The target is a DUF1128 domain-containing protein from Bacillaceae.

Target sequence: MNLTEATDTNLKYILKEIAAHLQVVNSSIMDPEDYDLDKYDDLKMLYDIVKDKGQLSVSETQAFVQELAEIRK

Starting nanobody (VHH), numbered sequentially along the chain like the target: EVQLVESGGGLVQPGGSLRLSCAASGRSFDLLAMAWYRQAPGKGRELVAGITVLSRTDYADSVKGRFTISRDNAKNTLYLQMNSLRPEDTAVYYCAATFWISSPSGLQNPSEVDYWGQGTLVTVSS

The predicted pose of the binder on its target:
């Protein structure tokens, strides 16, 4: 999977993977329409941080969700 | 559950340079907002520089252009490159980390820091 380019397809993919990794039921924070493509590099950094960690602790989840909220429109 | 250990302090002449390191334990480093504080004798701790999870940085006015904060998530290490050092930079420098912050400037309240290192002394003197 080539995720280096900031495209709408890649944006949707990484948000889907983040949502699956976090097991989040709140779809509003994972809605691709809430994120600008100019924030793709930030979202990609967050994806790279979480993809290899397994299940996050409560504190780690809070930090991660805080960063998503900062990126969101 | 995070431990922070600073190193790299020492005695340096005015105009000199030092690089401080802060090694962090555990897997959470790349989800921590990090900062350097300093405390001169008889003073409170003051924020020197902060860096967010996404590597956004902010600096105290007194160090802008001279100090650079950076992080290496692969090595679980926070750095402070200090150039053009002055006698007023003499202090104990502390590594700080927290899970909860919206910006580097939000670390200005030391009571909101989750983890502190033990400090490393920097002395700038002839």
């Amino acid at each position: 999977m080539n995720l280096t380019e900031a495209t709408d397809t890649n944006l949707k993919y990484i948000l889907k993977e983040i949502a699956a990794h976090l097991q989040v039921v709140n779809s509003s924070i994972m809605d691709p329409e809430d994120y600008d493509l100019d924030k793709y590099d930030d979202l990609k950094m967050l994806y790279d941080i979480v993809k290899d960690k397994g299940q996050l602790s409560v504190s780690e989840t809070q930090a991660f969700v805080q960063e998503l909220a900062e990126i969101r429109k | 559950e995070v431990q922070l250990v600073e190193s790299g302090g020492g005695l340096v002449q005015p105009g000199g340079s030092l690089r401080l390191s802060c090694a962090a334990s555990g897997r959470s480093f790349d989800l921590l907002a990090m900062a350097w504080y300093r405390q001169a004798p008889g003073k409170g701790r003051e924020l020197v520089a902060g860096i967010t999870v996404l590597s956004r940085t902010d600096y105290a006015d007194s160090v802008k252009g001279r100090f650079t904060i950076s992080r290496d998530n692969a090595k679980n290490t926070l750095y402070l490159q200090m150039n053009s050092l002055r006698p007023e930079d003499t202090a104990v420098y502390y590594c700080a980390a927290t899970f909860w912050i919206s910006s580097p400037s939000g670390l200005q309240n030391p009571s909101e820091v989750d983890y502190w290192g033990q400090g490393t002394l920097v002395t700038v003197s002839s």

All structures and effects described here are computed predictions, and none comes from a measurement.

The first variant changes the binder's Phe99 to Lys and Ser102 to Gly, both in CDR3, and predicted binding is greatly reduced. In the starting design, Phe99 rests against target Ser59, Glu60 and Ala63, while Ser102 only grazes target Gln66 and Glu70. The variant has no reliable modelled pose. Losing the aromatic ring or loosening the loop with glycine could each be responsible.

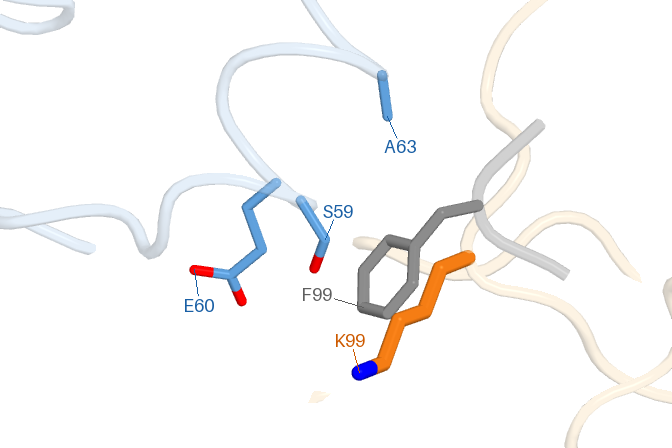
Phe99 to Lys, with the old side chain in gray, the new one in orange and target Ser59, Glu60 and Ala63 in blue. The close-ups each come from a single predicted structure, whose polar contacts are dashed; only those that persist from model to model count as bonds in the text.

Asp30 to Leu, in CDR1, brings a large predicted loss against the starting design. Asp30 forms a salt bridge with target Lys53 and touches target Ile49. Leucine could suit the isoleucine but cannot pair with the lysine, which may be why the binder is no longer placed with confidence.

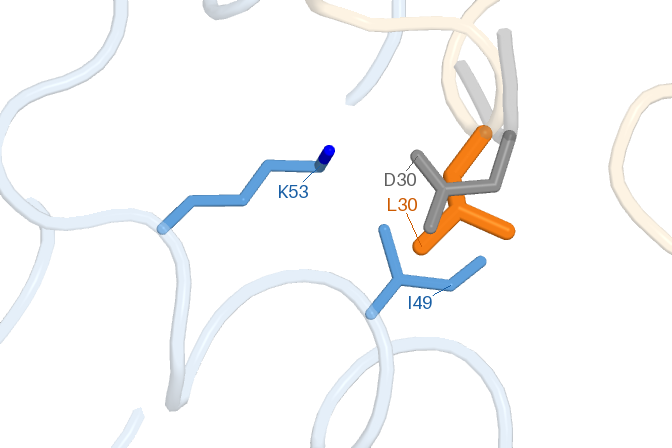
Asp30 to Leu, overlaid on the earlier pose beside target Ile49 and Lys53.

With Ser102 to Lys alone, predicted affinity decreases sharply. The serine makes only marginal contact with target Gln66 and Glu70, and a lysine might be expected to pair with the glutamate, yet no dependable complex emerges. The contacts do not explain this, though the loop may lack room for a long side chain here.

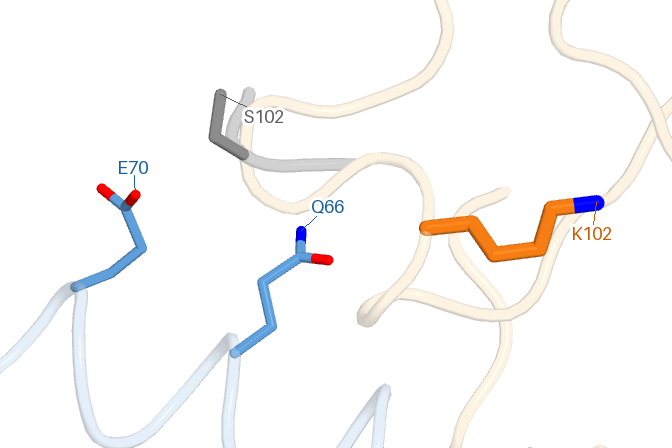
Ser102 to Lys, overlaid on the earlier pose near target Gln66 and Glu70.

Pairing Arg27 to His in CDR1 with Trp100 to Tyr in CDR3 greatly reduces predicted binding. Arg27 makes a salt bridge with target Glu60 and hydrogen bonds to the backbone of target Lys53 and Gln55, while Trp100 leans on target Gln66. Histidine is shorter and mostly neutral, and tyrosine offers a smaller ring. Either could account for the variant's uncertain pose.

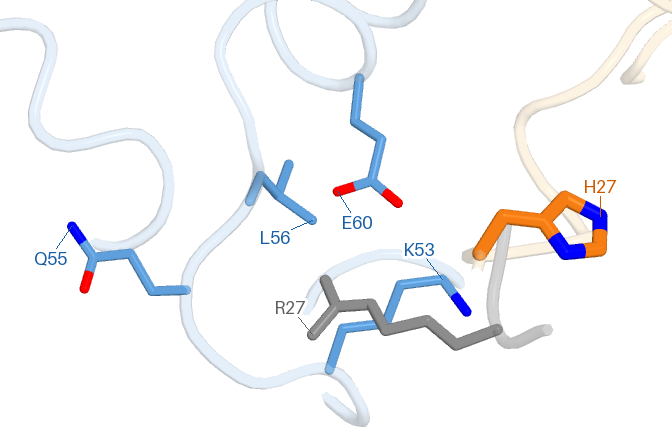
Arg27 to His, with target Lys53, Gln55, Leu56 and Glu60.

Asp30 to His and Leu31 to Phe, neighbours in CDR1, together give a large predicted loss. Histidine removes the charge that pairs with target Lys53. Leu31 sits among target Ile49, Lys53, Glu60 and Phe64, where a rigid ring may not fit. The new contacts cannot be modelled reliably, and the two effects are not separated.

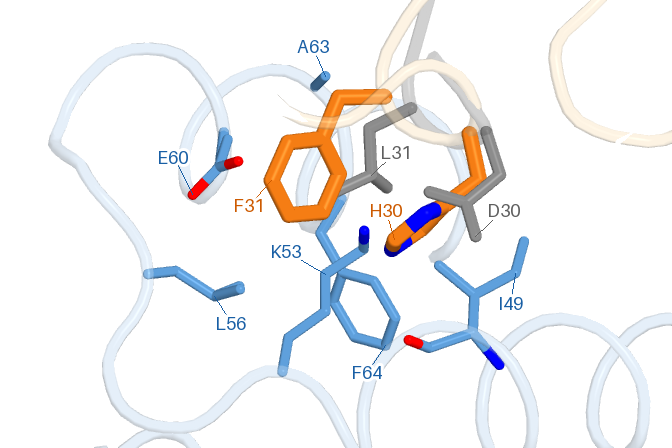
Asp30 to His and Leu31 to Phe, overlaid on the earlier pose near target Ile49, Lys53, Glu60 and Phe64.

The next variant changes only Phe99 to Trp, and predicted affinity falls steeply. The side chain stays aromatic, but the binder no longer finds a well-defined position. A plausible reading is that the surface formed by target Ser59, Glu60 and Ala63 accommodates a phenyl ring better than the larger indole.

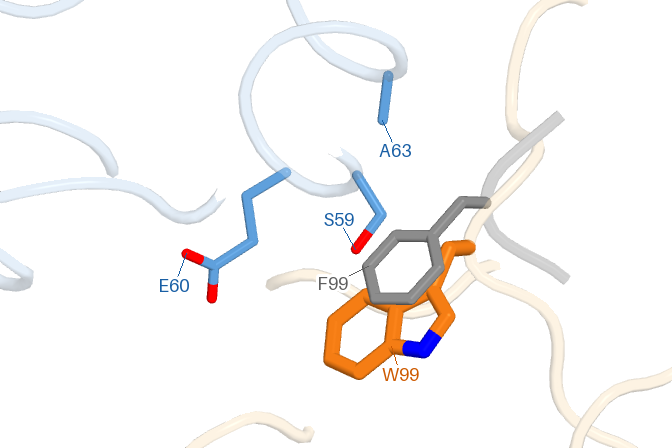
Phe99 to Trp, with target Ser59, Glu60 and Ala63.

When Leu54 to His in CDR2 accompanies Phe99 to Lys, predicted binding is much reduced. Leu54 lies against target Asp42, Met45, Leu46, Glu67 and Ile71, a patch whose nonpolar side chains should suit leucine better than polar histidine. The Phe99 ring is also gone, so the lack of a credible pose cannot be assigned to either substitution.

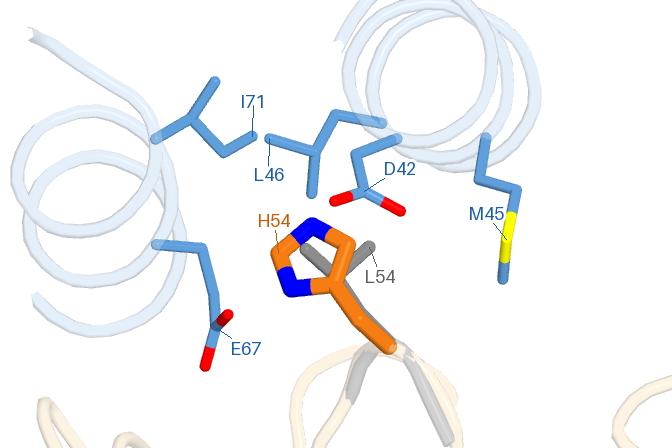
Leu54 to His, overlaid on the earlier pose among target Asp42, Met45, Leu46, Glu67 and Ile71.

Arg27 to Ser with Ser102 to Arg produces a large predicted loss. Serine at position 27 cannot keep the salt bridge to target Glu60, and arginine puts a long, positive side chain where lysine was already disfavored. Both may contribute, but the modelled complex is too uncertain to tell.

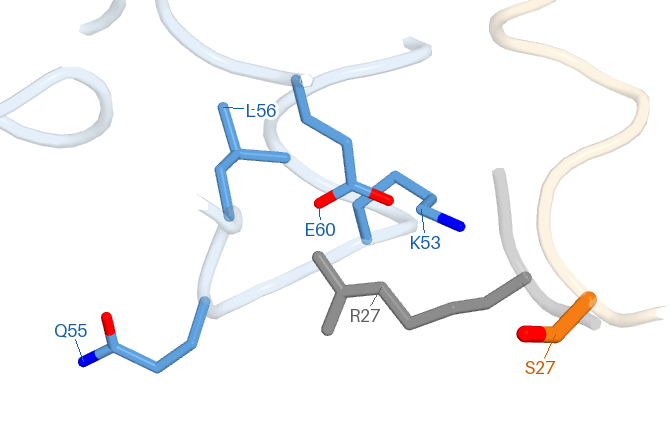
Arg27 to Ser, with target Lys53, Gln55, Leu56 and Glu60.

Ile101 to Val, in CDR3, improves predicted binding, and this variant replaces the starting design as the current lead. Both residues hydrogen bond to target Gln66 through their backbone, so trimming one carbon leaves that contact intact. Elsewhere, binder Arg27 no longer brings its positive charge close to that of target Lys53. Less repulsion may help, but the contact at position 101 does not itself explain the gain.

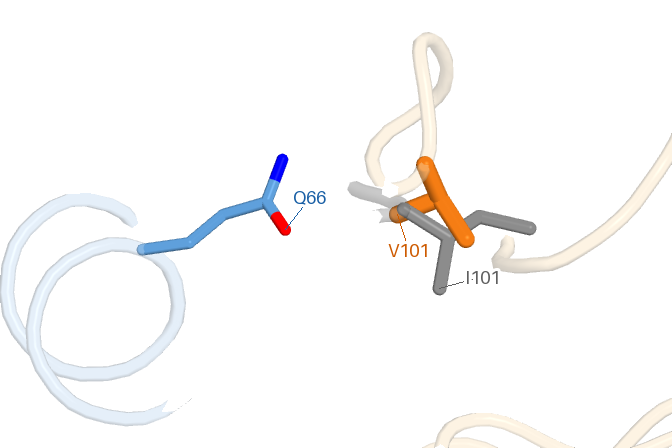
Ile101 to Val, with target Gln66.

On the new lead, Val53 to Phe in CDR2 sharply decreases predicted affinity. Val53 sits against target Glu67, whereas the phenylalanine variant cannot be positioned reliably. The much larger ring may crowd the target helix there.

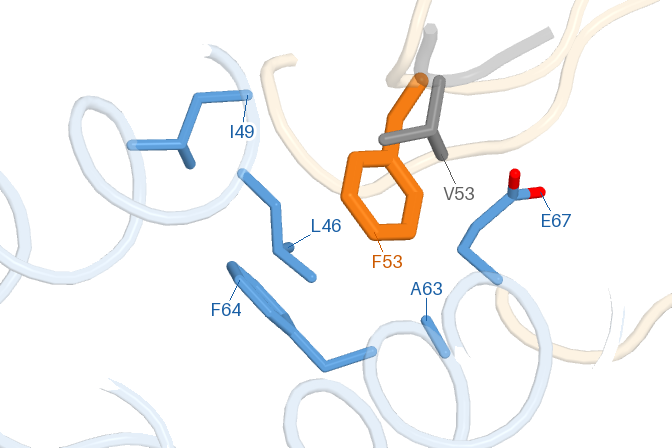
Val53 to Phe, with target Leu46, Ile49, Ala63, Phe64 and Glu67.

Phe99 to Trp comes up again, now alongside Val101, and the predicted loss is large. Phe99 still covers target Ser59, Glu60 and Ala63 in the current lead, and tryptophan again leaves the pose unresolved. The same result in two backgrounds supports a limit on ring size or shape.

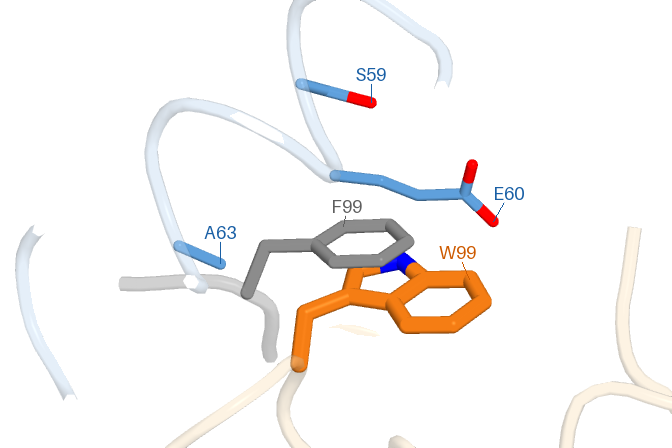
Phe99 to Trp in the Val101 background, with target Ser59, Glu60 and Ala63.

Changing Arg27 to Gly and Val53 to Ala leaves predicted binding far below that of the current lead. Glycine gives up the salt bridge to target Glu60 and the hydrogen bond to the backbone of target Gln55, while alanine offers target Glu67 less surface. No convincing pose remains, and the share of each substitution is unknown.

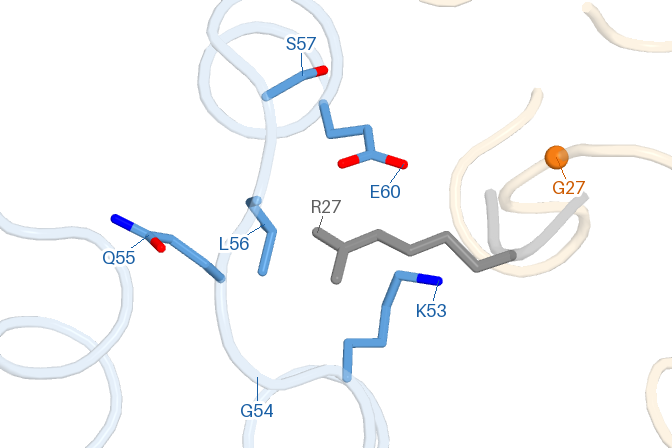
Arg27 to Gly, with target Lys53 through Ser57 and Glu60.

Leu31 to Val greatly reduces predicted binding. Leucine reaches target Ile49, Lys53, Glu60 and Phe64, while the shorter, beta-branched valine yields no trustworthy complex. Since both are nonpolar, reach and shape probably matter here, which would also fit the earlier variant containing Phe31.

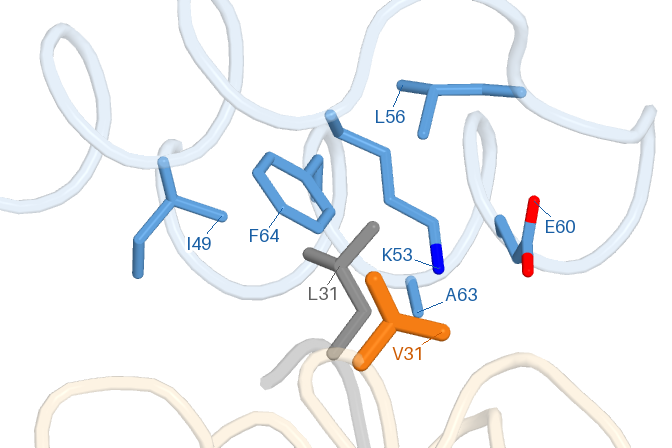
Leu31 to Val, with target Ile49, Lys53, Glu60 and Phe64 among the residues drawn.

For Phe99 to Gln, the result is a large predicted loss. A flexible, polar amide replaces the flat ring lying on target Ser59, Glu60 and Ala63, and the binder's placement becomes doubtful. Taken with the lysine and tryptophan variants, this suggests a need for a nonpolar face of about phenylalanine's size.

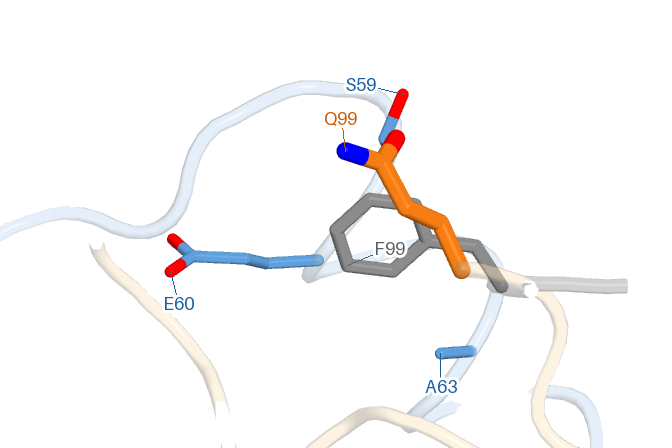
Phe99 to Gln, overlaid on the earlier pose beside target Ser59, Glu60 and Ala63.

With Gly106 to Arg in CDR3, predicted affinity increases, and the substitution joins Val101 in the current lead. Glycine has no consistent contact with the target, but arginine forms a salt bridge with target Glu67 and lies along target Glu70. Its length and positive charge appear well matched to this acidic stretch of helix.

The pose also shifts. Binder Trp100 gains contact with the nonpolar target residues Leu46, Ile49 and Val50. In CDR1, Ser28 loses its packing against target Glu60, and Asp30 and Leu31 come away from target Ile49. The gain may therefore reflect better burial of the tryptophan as well as the new charge pair.

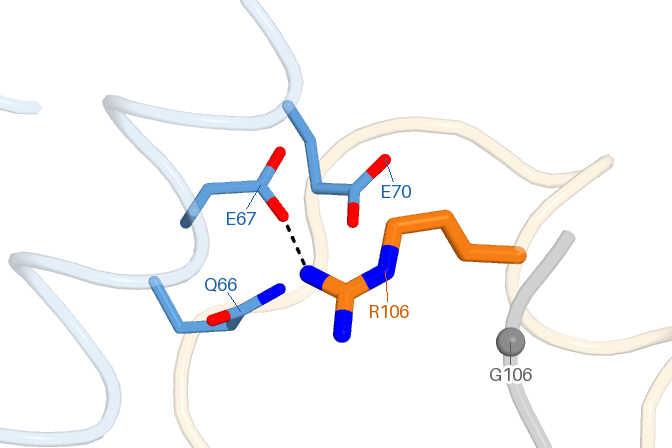
Gly106 to Arg, with target Gln66, Glu67 and Glu70.

Glu112 to Asp, in CDR3, leaves predicted binding essentially unchanged. Neither residue holds a lasting contact with the target and the negative charge is conserved, so the shorter side chain probably alters little. The current lead keeps Glu112.

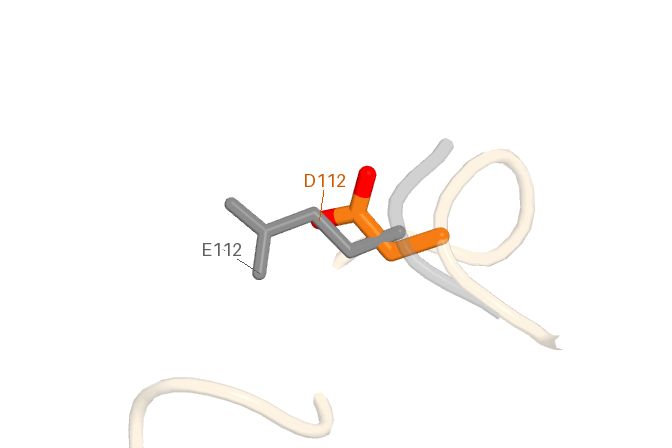
Glu112 to Asp, with no target residue near enough to draw.

Thr98 to Tyr and Val113 to Phe, both in CDR3, give a predicted gain and are carried forward together. Thr98 has no regular partner on the target, whereas tyrosine rests against target Ala63 and hydrogen bonds to target Gln66, a pairing that suits a ring with a polar tip. Binder Ser102 also gains contact with target Glu67. Position 113 makes no steady contact as either residue, so Tyr98 is the likelier contributor, although no variant isolates it.

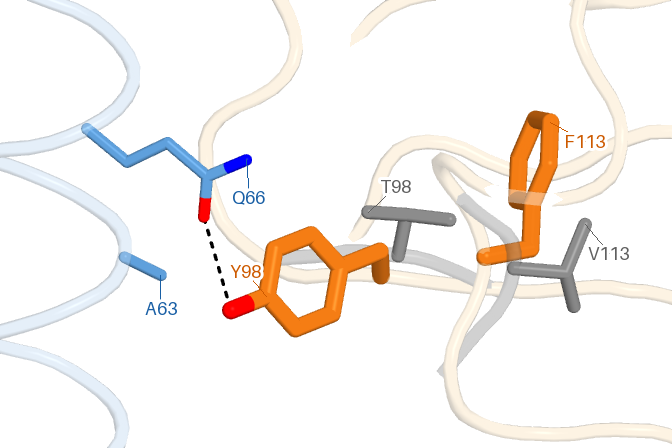
Thr98 to Tyr and Val113 to Phe, with target Ala63 and Gln66.

The best design overall combines Thr98 to Tyr, Ile101 to Val, Gly106 to Arg and Val113 to Phe. Its predicted binding is greatly improved over the start, and its interface is modelled with confidence.

Final sequence: EVQLVESGGGLVQPGGSLRLSCAASGRSFDLLAMAWYRQAPGKGRELVAGITVLSRTDYADSVKGRFTISRDNAKNTLYLQMNSLRPEDTAVYYCAAYFWVSSPSRLQNPSEFDYWGQGTLVTVSS

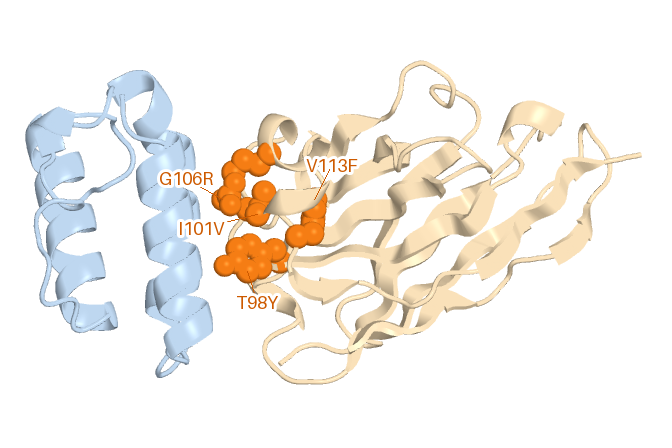
The whole final complex, with the target in pale blue, the binder in pale orange and the side chains that differ from the start as orange spheres.

Against this target, the predictions favor a nonpolar, largely aromatic centre surrounded by complementary charges. In the final model, binder Trp100 lies among target Leu46, Ile49, Val50, Leu56, Ala63 and Phe64 and hydrogen bonds to the backbone of target Glu60. Beside it, the favored residues are phenylalanine at 99, against target Glu60, and probably tyrosine at 98, reaching target Ala63 and Gln66. Leucines extend the packing, with binder Leu31 on target Lys53 and Glu60, and binder Leu54 on target Asp42, Met45 and Leu46.

Around that centre, the favored pattern is an acidic residue at binder position 30 for target Lys53, and arginines at 56 and 106 for target Asp42 and Glu67 respectively. The binder's small, polar Ser28 and Ser102 hydrogen bond to target Glu60 and Glu67, and valine is preferred to isoleucine at 101. Ser28 and Arg56 are never varied, so their roles rest on modelled contacts alone.

The predictions disfavor replacing the binder's Phe99 with a larger or polar residue, shortening Leu31, exchanging Asp30 for a nonpolar residue, or placing a bulky ring at 53. Arg27 makes no steady contact in the final model, but keeping it is the cautious choice, since every paired substitution that removes it brings a large predicted loss. Added positive charge needs careful placement, because arginine at 106 improves predicted binding while lysine at 102 greatly reduces it.